# Designing a minibinder against UPF0235 protein HRbin29_00463

How can a small protein grip a surface where strands, loops and a helix meet, and where oily side chains sit among charged ones? Burying hydrophobic groups is favorable, but polar groups that lose their water need new partners. That is the problem posed by the bacterial UPF0235 protein HRbin29_00463, approached here with a 91-residue binder. All structures and binding effects below are computed rather than measured.

Target sequence: MVRITLSVTPRASKPRVVWDGAVLRVWVTAPPVDGAANSAALALIAESLEVPRRAVRIAAGATSRRKVLEIDADPGDLARKLERLGP

Starting binder: DDDSDVYIMVFRNSKGRPKIFQFKKKDEKMFERFLELIEEGREKGYRPYVKKKNGNIVIALKKDGNPVVYEVDSEGNVTRLKSEEAYEFLQ

Mutations are always in the binder, and each candidate is made from and compared with the best design so far. The starting design has no reliably modelled position on the target, so its residues have no contacts to describe.

## The binder's first strands and first helix

Problem: What happens with M9F in the first strand and I20R in the second?

Solution: The candidate is predicted to bind worse. Its placement stays uncertain, so contacts offer no explanation.

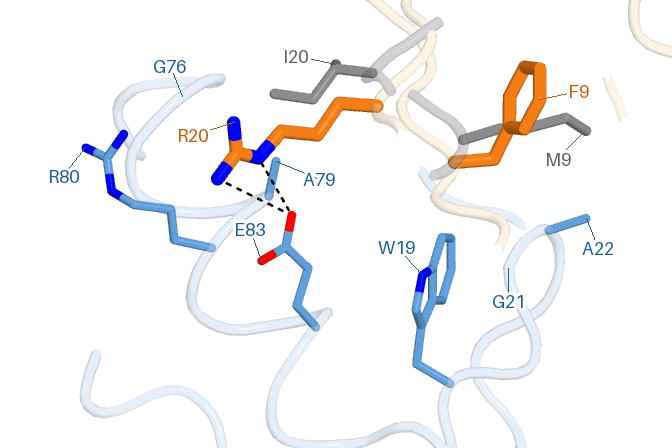
M9F and I20R near target Trp19, Ala22 and Ala79, with old side chains gray, new ones orange and target residues blue. The close-ups each come from a single predicted structure, whose polar contacts are dashed; the description keeps to bonds found in a majority of the models.

Problem: How does the design respond to V6A and M9R in the first strand, with L35K in the first helix?

Solution: Predicted binding is reduced, again without a dependable pose. Trading hydrophobic side chains for smaller or charged ones may remove useful surface.

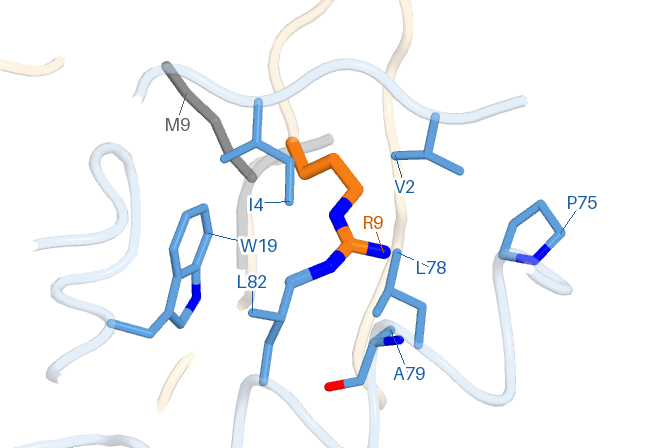
M9R with target Val2, Ile4, Trp19 and Leu78.

Problem: What follows from shrinking two phenylalanines, by F11L in the first strand and F31S in the first helix?

Solution: The result is a predicted loss. No clear interface forms, and the two effects cannot be separated.

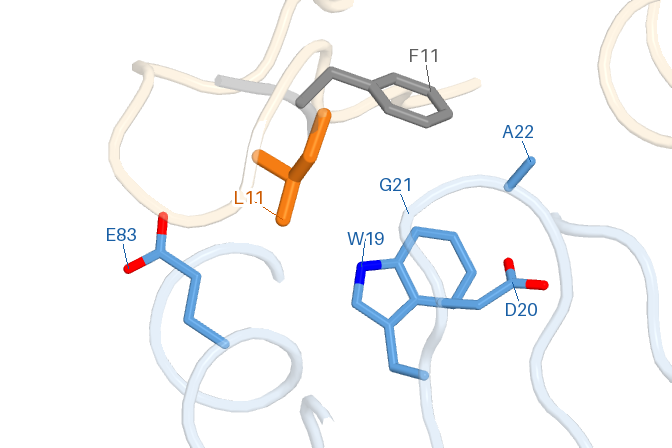
F11L with target Trp19, Asp20, Gly21 and Ala22.

Problem: V6I enlarges a strand residue, and E39R reverses a charge on the helix. What is their joint effect?

Solution: This pair is predicted to bind worse, and the binder's position remains unresolved. The starting design is still the best so far.

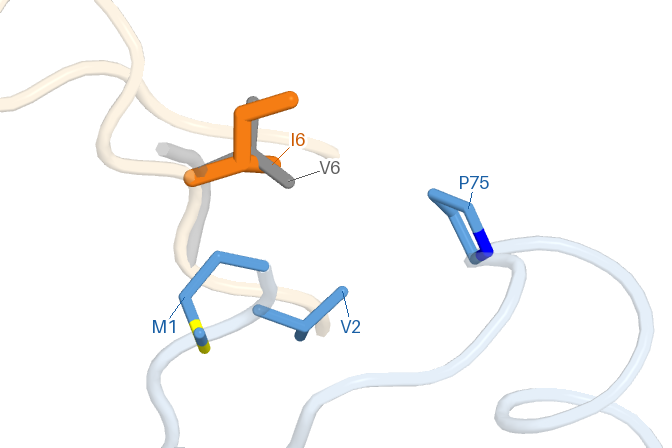
V6I with target Met1, Val2 and Pro75.

Problem: What comes of S4N in the opening loop, with I8L and F11L in the first strand?

Solution: The predicted gain is large, and all three mutations are carried forward. The binder now has a defined position. Leu8 packs against target Val2, Ile4, Leu78 and Ala79, and its backbone hydrogen-bonds to that of target Arg3. Asn4 makes a backbone hydrogen bond with target Met1, while Leu11 only grazes target Gly21.

Leucine branches farther from the backbone than isoleucine, which may help it reach between the target's strand and helix while the backbones pair. No candidate isolates that mutation, however.

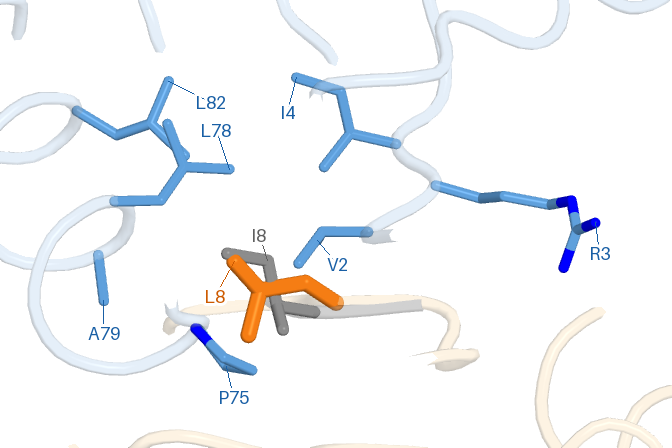
I8L among target Val2, Ile4, Leu78 and Ala79.

## Charged positions in and away from the interface

Problem: Binder Lys25, in a loop, has no lasting target contact. Binder Glu39 touches target Val23 and forms salt bridges with target Arg25 and Arg66, but lies near the like-charged target Asp20. How do K25R and E39T fare?

Solution: Predicted binding is improved, and both are kept. Thr39 hydrogen-bonds to and packs against target Arg66. The binder's new Arg25 rests on target Arg3 despite their shared charge, and binder Ile38 loses contact with target Ala22. A small neutral residue at 39 may relieve repulsion enough to offset the lost salt bridges, though K25R could also contribute.

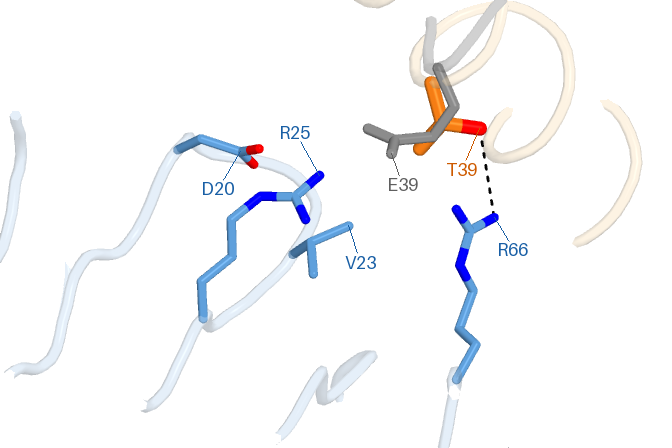
E39T with target Asp20, Val23, Arg25 and Arg66.

Problem: Binder Val78 and Arg80, in the sixth strand, make no steady contact with the target. What do V78A and R80E do?

Solution: Predicted binding is essentially unchanged, and neither is kept. The new residues also stay clear of the target, which probably explains the result.

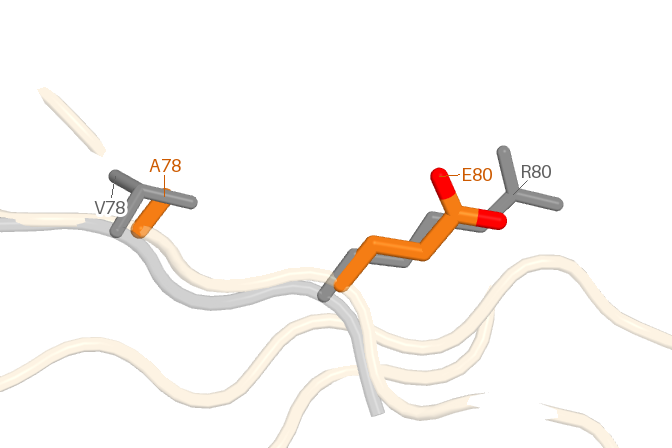
V78A and R80E, with no target residue close enough to draw.

## The strand pairing and its hydrophobic neighbors

Problem: Binder Leu8 sits against target Val2, Ile4, Leu78 and Ala79, while binder Arg12 brushes target Glu83. What is the effect of L8Y with R12K?

Solution: The candidate is predicted to bind far worse, and the binder shifts. Tyr8 makes backbone hydrogen bonds with target Met1 and Arg3 and packs on Val2 and Pro75, but no longer on Ile4, Leu78 or Ala79. Lys12 meets target Trp19 and Gly21, and binder Val10, Leu11 and Pro18 gain contacts. Binder Val6, though, loses its hold on the target's first strand. The tyrosine ring is probably too bulky for the space leucine fills.

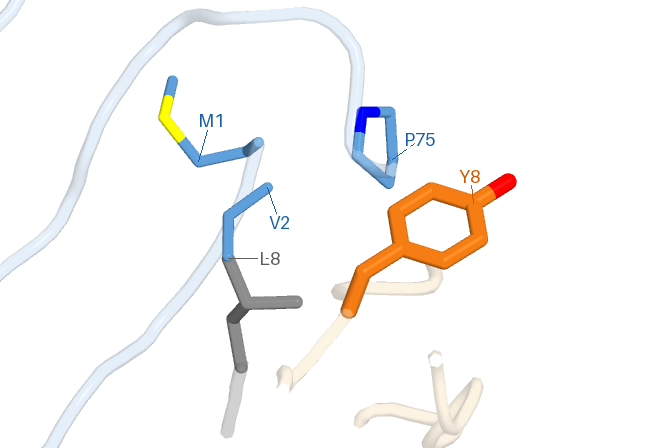
L8Y with target Met1, Val2 and Pro75, the old binder laid onto the new pose.

Problem: Binder Asn4 bonds to the backbone of target Met1 and touches Pro75. Binder Val6 pairs with target Met1 and Arg3 and packs on Val2, and binder Leu11 skims target Gly21. What happens with N4Y, V6F and L11F?

Solution: There is a large predicted loss, and the binder no longer settles in one place. The rings may crowd the paired strands, but no single one can be blamed.

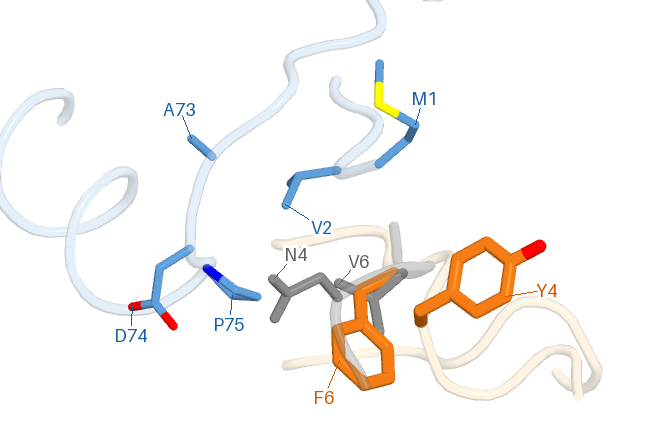
V6F and N4Y near target Met1, Val2 and Pro75, the variant laid onto the earlier design's pose.

Problem: Binder Asp3, in the opening loop, has no steady partner, and Ile20, in the second strand, packs on target Ala79. What results from D3P and I20P?

Solution: The prolines are predicted to stabilize the complex, and both are carried forward. Pro3 lightly touches target Pro75 and Pro20 lightly touches target Ala79, while binder Val6 loses its backbone bond to target Met1. These contacts do not explain the gain. Proline restricts the backbone and might favor the bound shape.

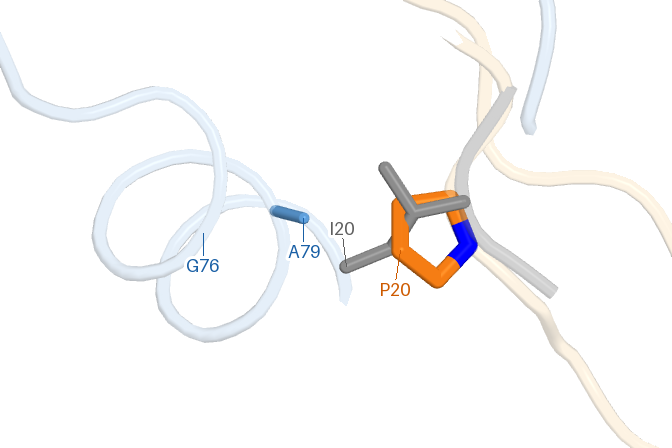
I20P with target Gly76 and Ala79.

Problem: Binder Tyr7 lies against target Arg3. Binder Val10 packs on target Trp19, Ala79 and Glu83, with a backbone hydrogen bond to Gly21. How do Y7I and V10I change things?

Solution: Predicted binding is sharply reduced, and no reliable pose remains. Isoleucine lacks the flat face that tyrosine can offer an arginine, and its extra carbon may overfill valine's space. Either could be responsible.

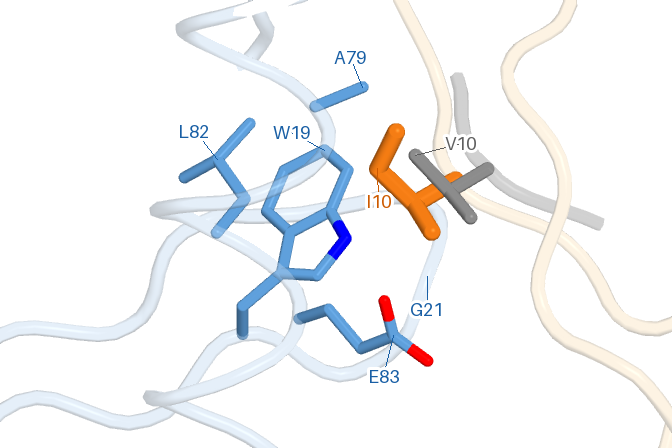
V10I with target Trp19, Gly21, Ala79 and Glu83.

Problem: Binder Met9 packs on target Ala22, while Arg47, in the third strand, has no regular target contact. What about M9V with R47E?

Solution: This candidate is predicted to bind better and becomes the best design so far. Val9 keeps the contact with target Ala22, binder Leu11 now packs against target Gly21, and Glu47 stays out of the interface. Valine is compact and favors strands, so it may steady this segment. That fits the earlier predicted losses with larger residues at 9, although every mutation there came with others.

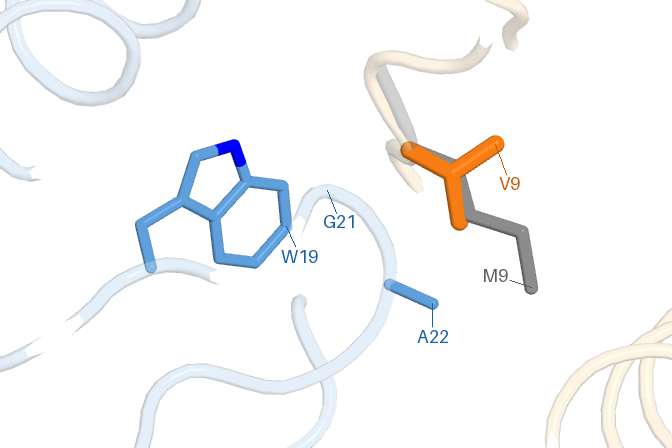
M9V with target Trp19, Gly21 and Ala22.

## The binder's helices and nearby positions

Problem: Binder Leu35 packs on target Thr5, and Glu85, in the second helix, has no steady target contact. What do L35V and E85K bring?

Solution: They bring a predicted loss. Val35 still touches target Thr5, binder Ile38 regains target Ala22, and Lys85 finds no partner. The contacts give no clear cause, but valine generally suits helices less well than leucine.

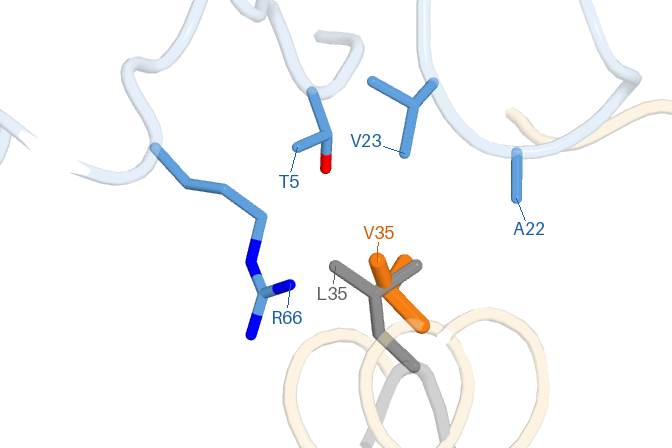
L35V with target Thr5, Ala22, Val23 and Arg66.

Problem: Binder Leu8 fills its hydrophobic cluster, binder Arg25 rests on target Arg3, and binder Thr39 now only brushes target Val23 and Arg66. How do L8R, R25Y and T39Y fare?

Solution: They are predicted to destabilize the complex greatly, leaving the binder's placement uncertain. A long, charged arginine among hydrophobic residues at position 8 is a likely cause, though the tyrosines may add to it.

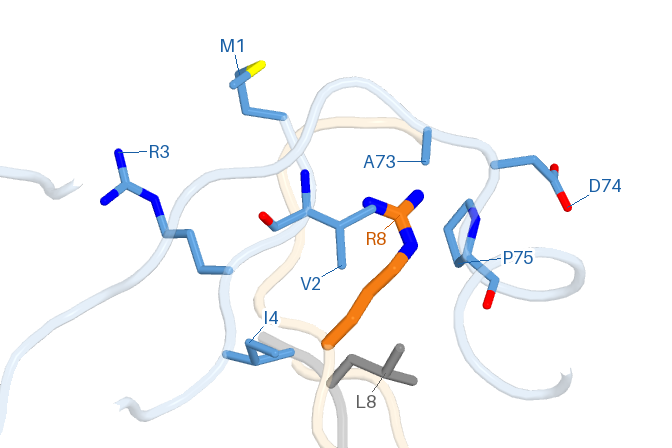
L8R near target Val2, Arg3, Ile4 and Pro75, the variant laid onto the earlier design's pose.

Problem: Binder Lys24, in a loop, makes no lasting target contact, and Leu35 touches target Thr5. What happens when K24P accompanies L35V?

Solution: Predicted binding is reduced. Pro24 stays off the target, Val35 keeps target Thr5, and binder Ile38 again reaches target Ala22. Binder Asn4 switches its backbone bond from target Val2 to Met1, and binder Val6 also bonds to Met1. Two predicted losses sharing L35V suggest that leucine suits this position better.

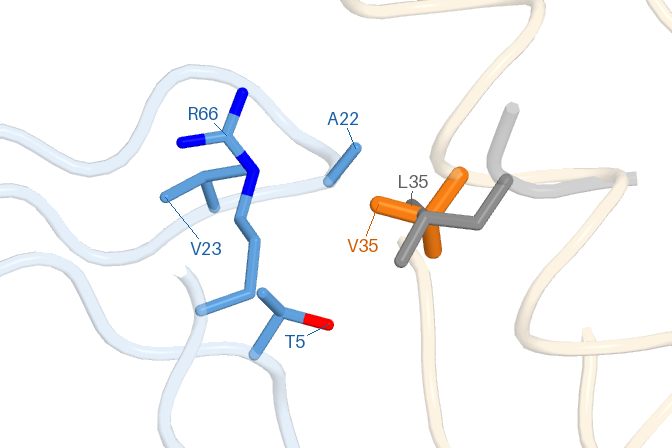
L35V beside target Thr5, Ala22 and Val23.

Problem: Binder Arg25 packs on target Arg3, while binder Phe31 grazes target Thr5 and Leu35 packs against it. What is the effect of R25M, F31N and L35I?

Solution: The candidate is predicted to bind much worse. Met25 and Asn31 make no steady target contact, and Ile35 meets target Ala22 instead of Thr5. Binder Asn4 also loses target Val2 and Pro75. Together the mutations appear to loosen the grip on the target's first strand. Like valine, isoleucine branches close to the backbone and may sit poorly in this helix.

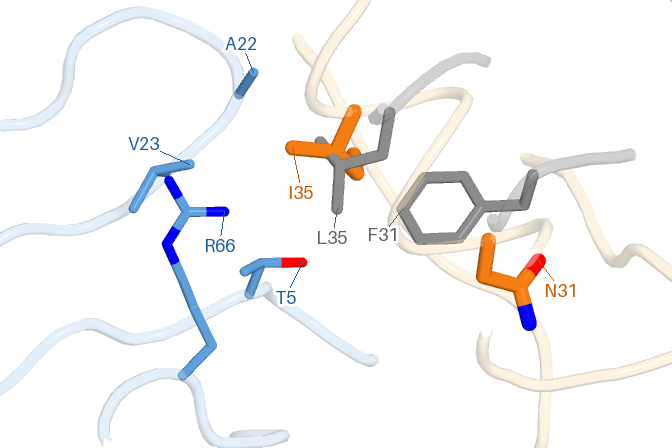
L35I and F31N with target Thr5, Ala22, Val23 and Arg66.

Problem: Binder Arg33, in the first helix, and Arg80, in the sixth strand, have no steady target partners. What do R33T and R80E do?

Solution: Predicted binding stays about the same, and neither is kept. Both replacements remain outside the interface, where these charges seem to matter little.

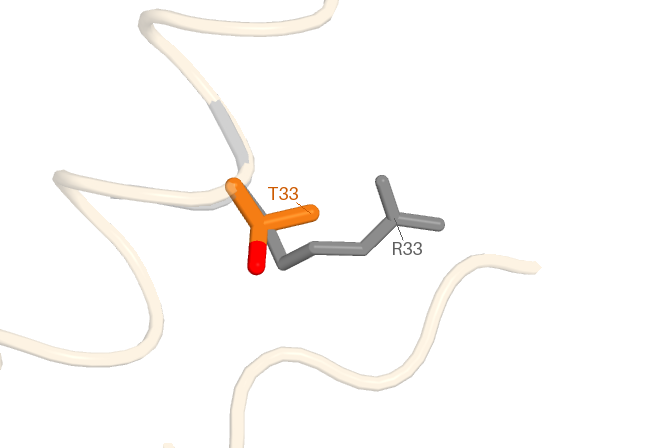
R33T, with no target residue near enough to draw.

## What this target wants from a binder

The best design overall is the candidate that added M9V and R47E to S4N, I8L, F11L, K25R, E39T, D3P and I20P. It is predicted to bind far better than the start, with a confidently modelled interface.

Final binder: DDPNDVYLVVLRNSKGRPKPFQFKRKDEKMFERFLELITEGREKGYEPYVKKKNGNIVIALKKDGNPVVYEVDSEGNVTRLKSEEAYEFLQ

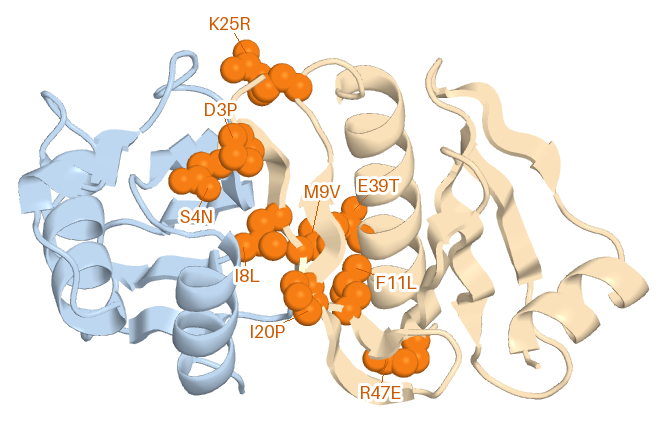
The whole final complex, with the target pale blue, the binder pale orange and side chains that differ from the start as orange spheres.

The predictions favor a binder strand that pairs with the target's backbone, with binder Asn4 bonding to target Val2, Val6 and Leu8 to target Arg3, and Val10 to target Gly21. Its side chains are mostly aliphatic and modest in size. Leu8 fits among target Val2, Ile4, Leu78 and Ala79, and Val10 meets target Trp19, Ala79 and Glu83. Binder Val9 and Leu11 cover target Ala22 and Gly21.

Around this strand, the favored design lays binder Tyr7 and Arg25 against target Arg3, Leu35 against target Thr5, Pro20 against target Ala79 and Gln22 against target Pro75. Beside the target's Asp20, it has a small neutral residue at binder position 39 and a salt bridge from binder Arg42.

The predictions argue against bulky or charged residues at binder position 8, added aromatic rings along the pairing segment, changing Tyr7 and Val10 together to isoleucine, and valine or isoleucine at 35. The mutations tried at binder positions 33, 78 and 80 make little predicted difference. Because mutations always came in groups, each single-position preference remains an inference.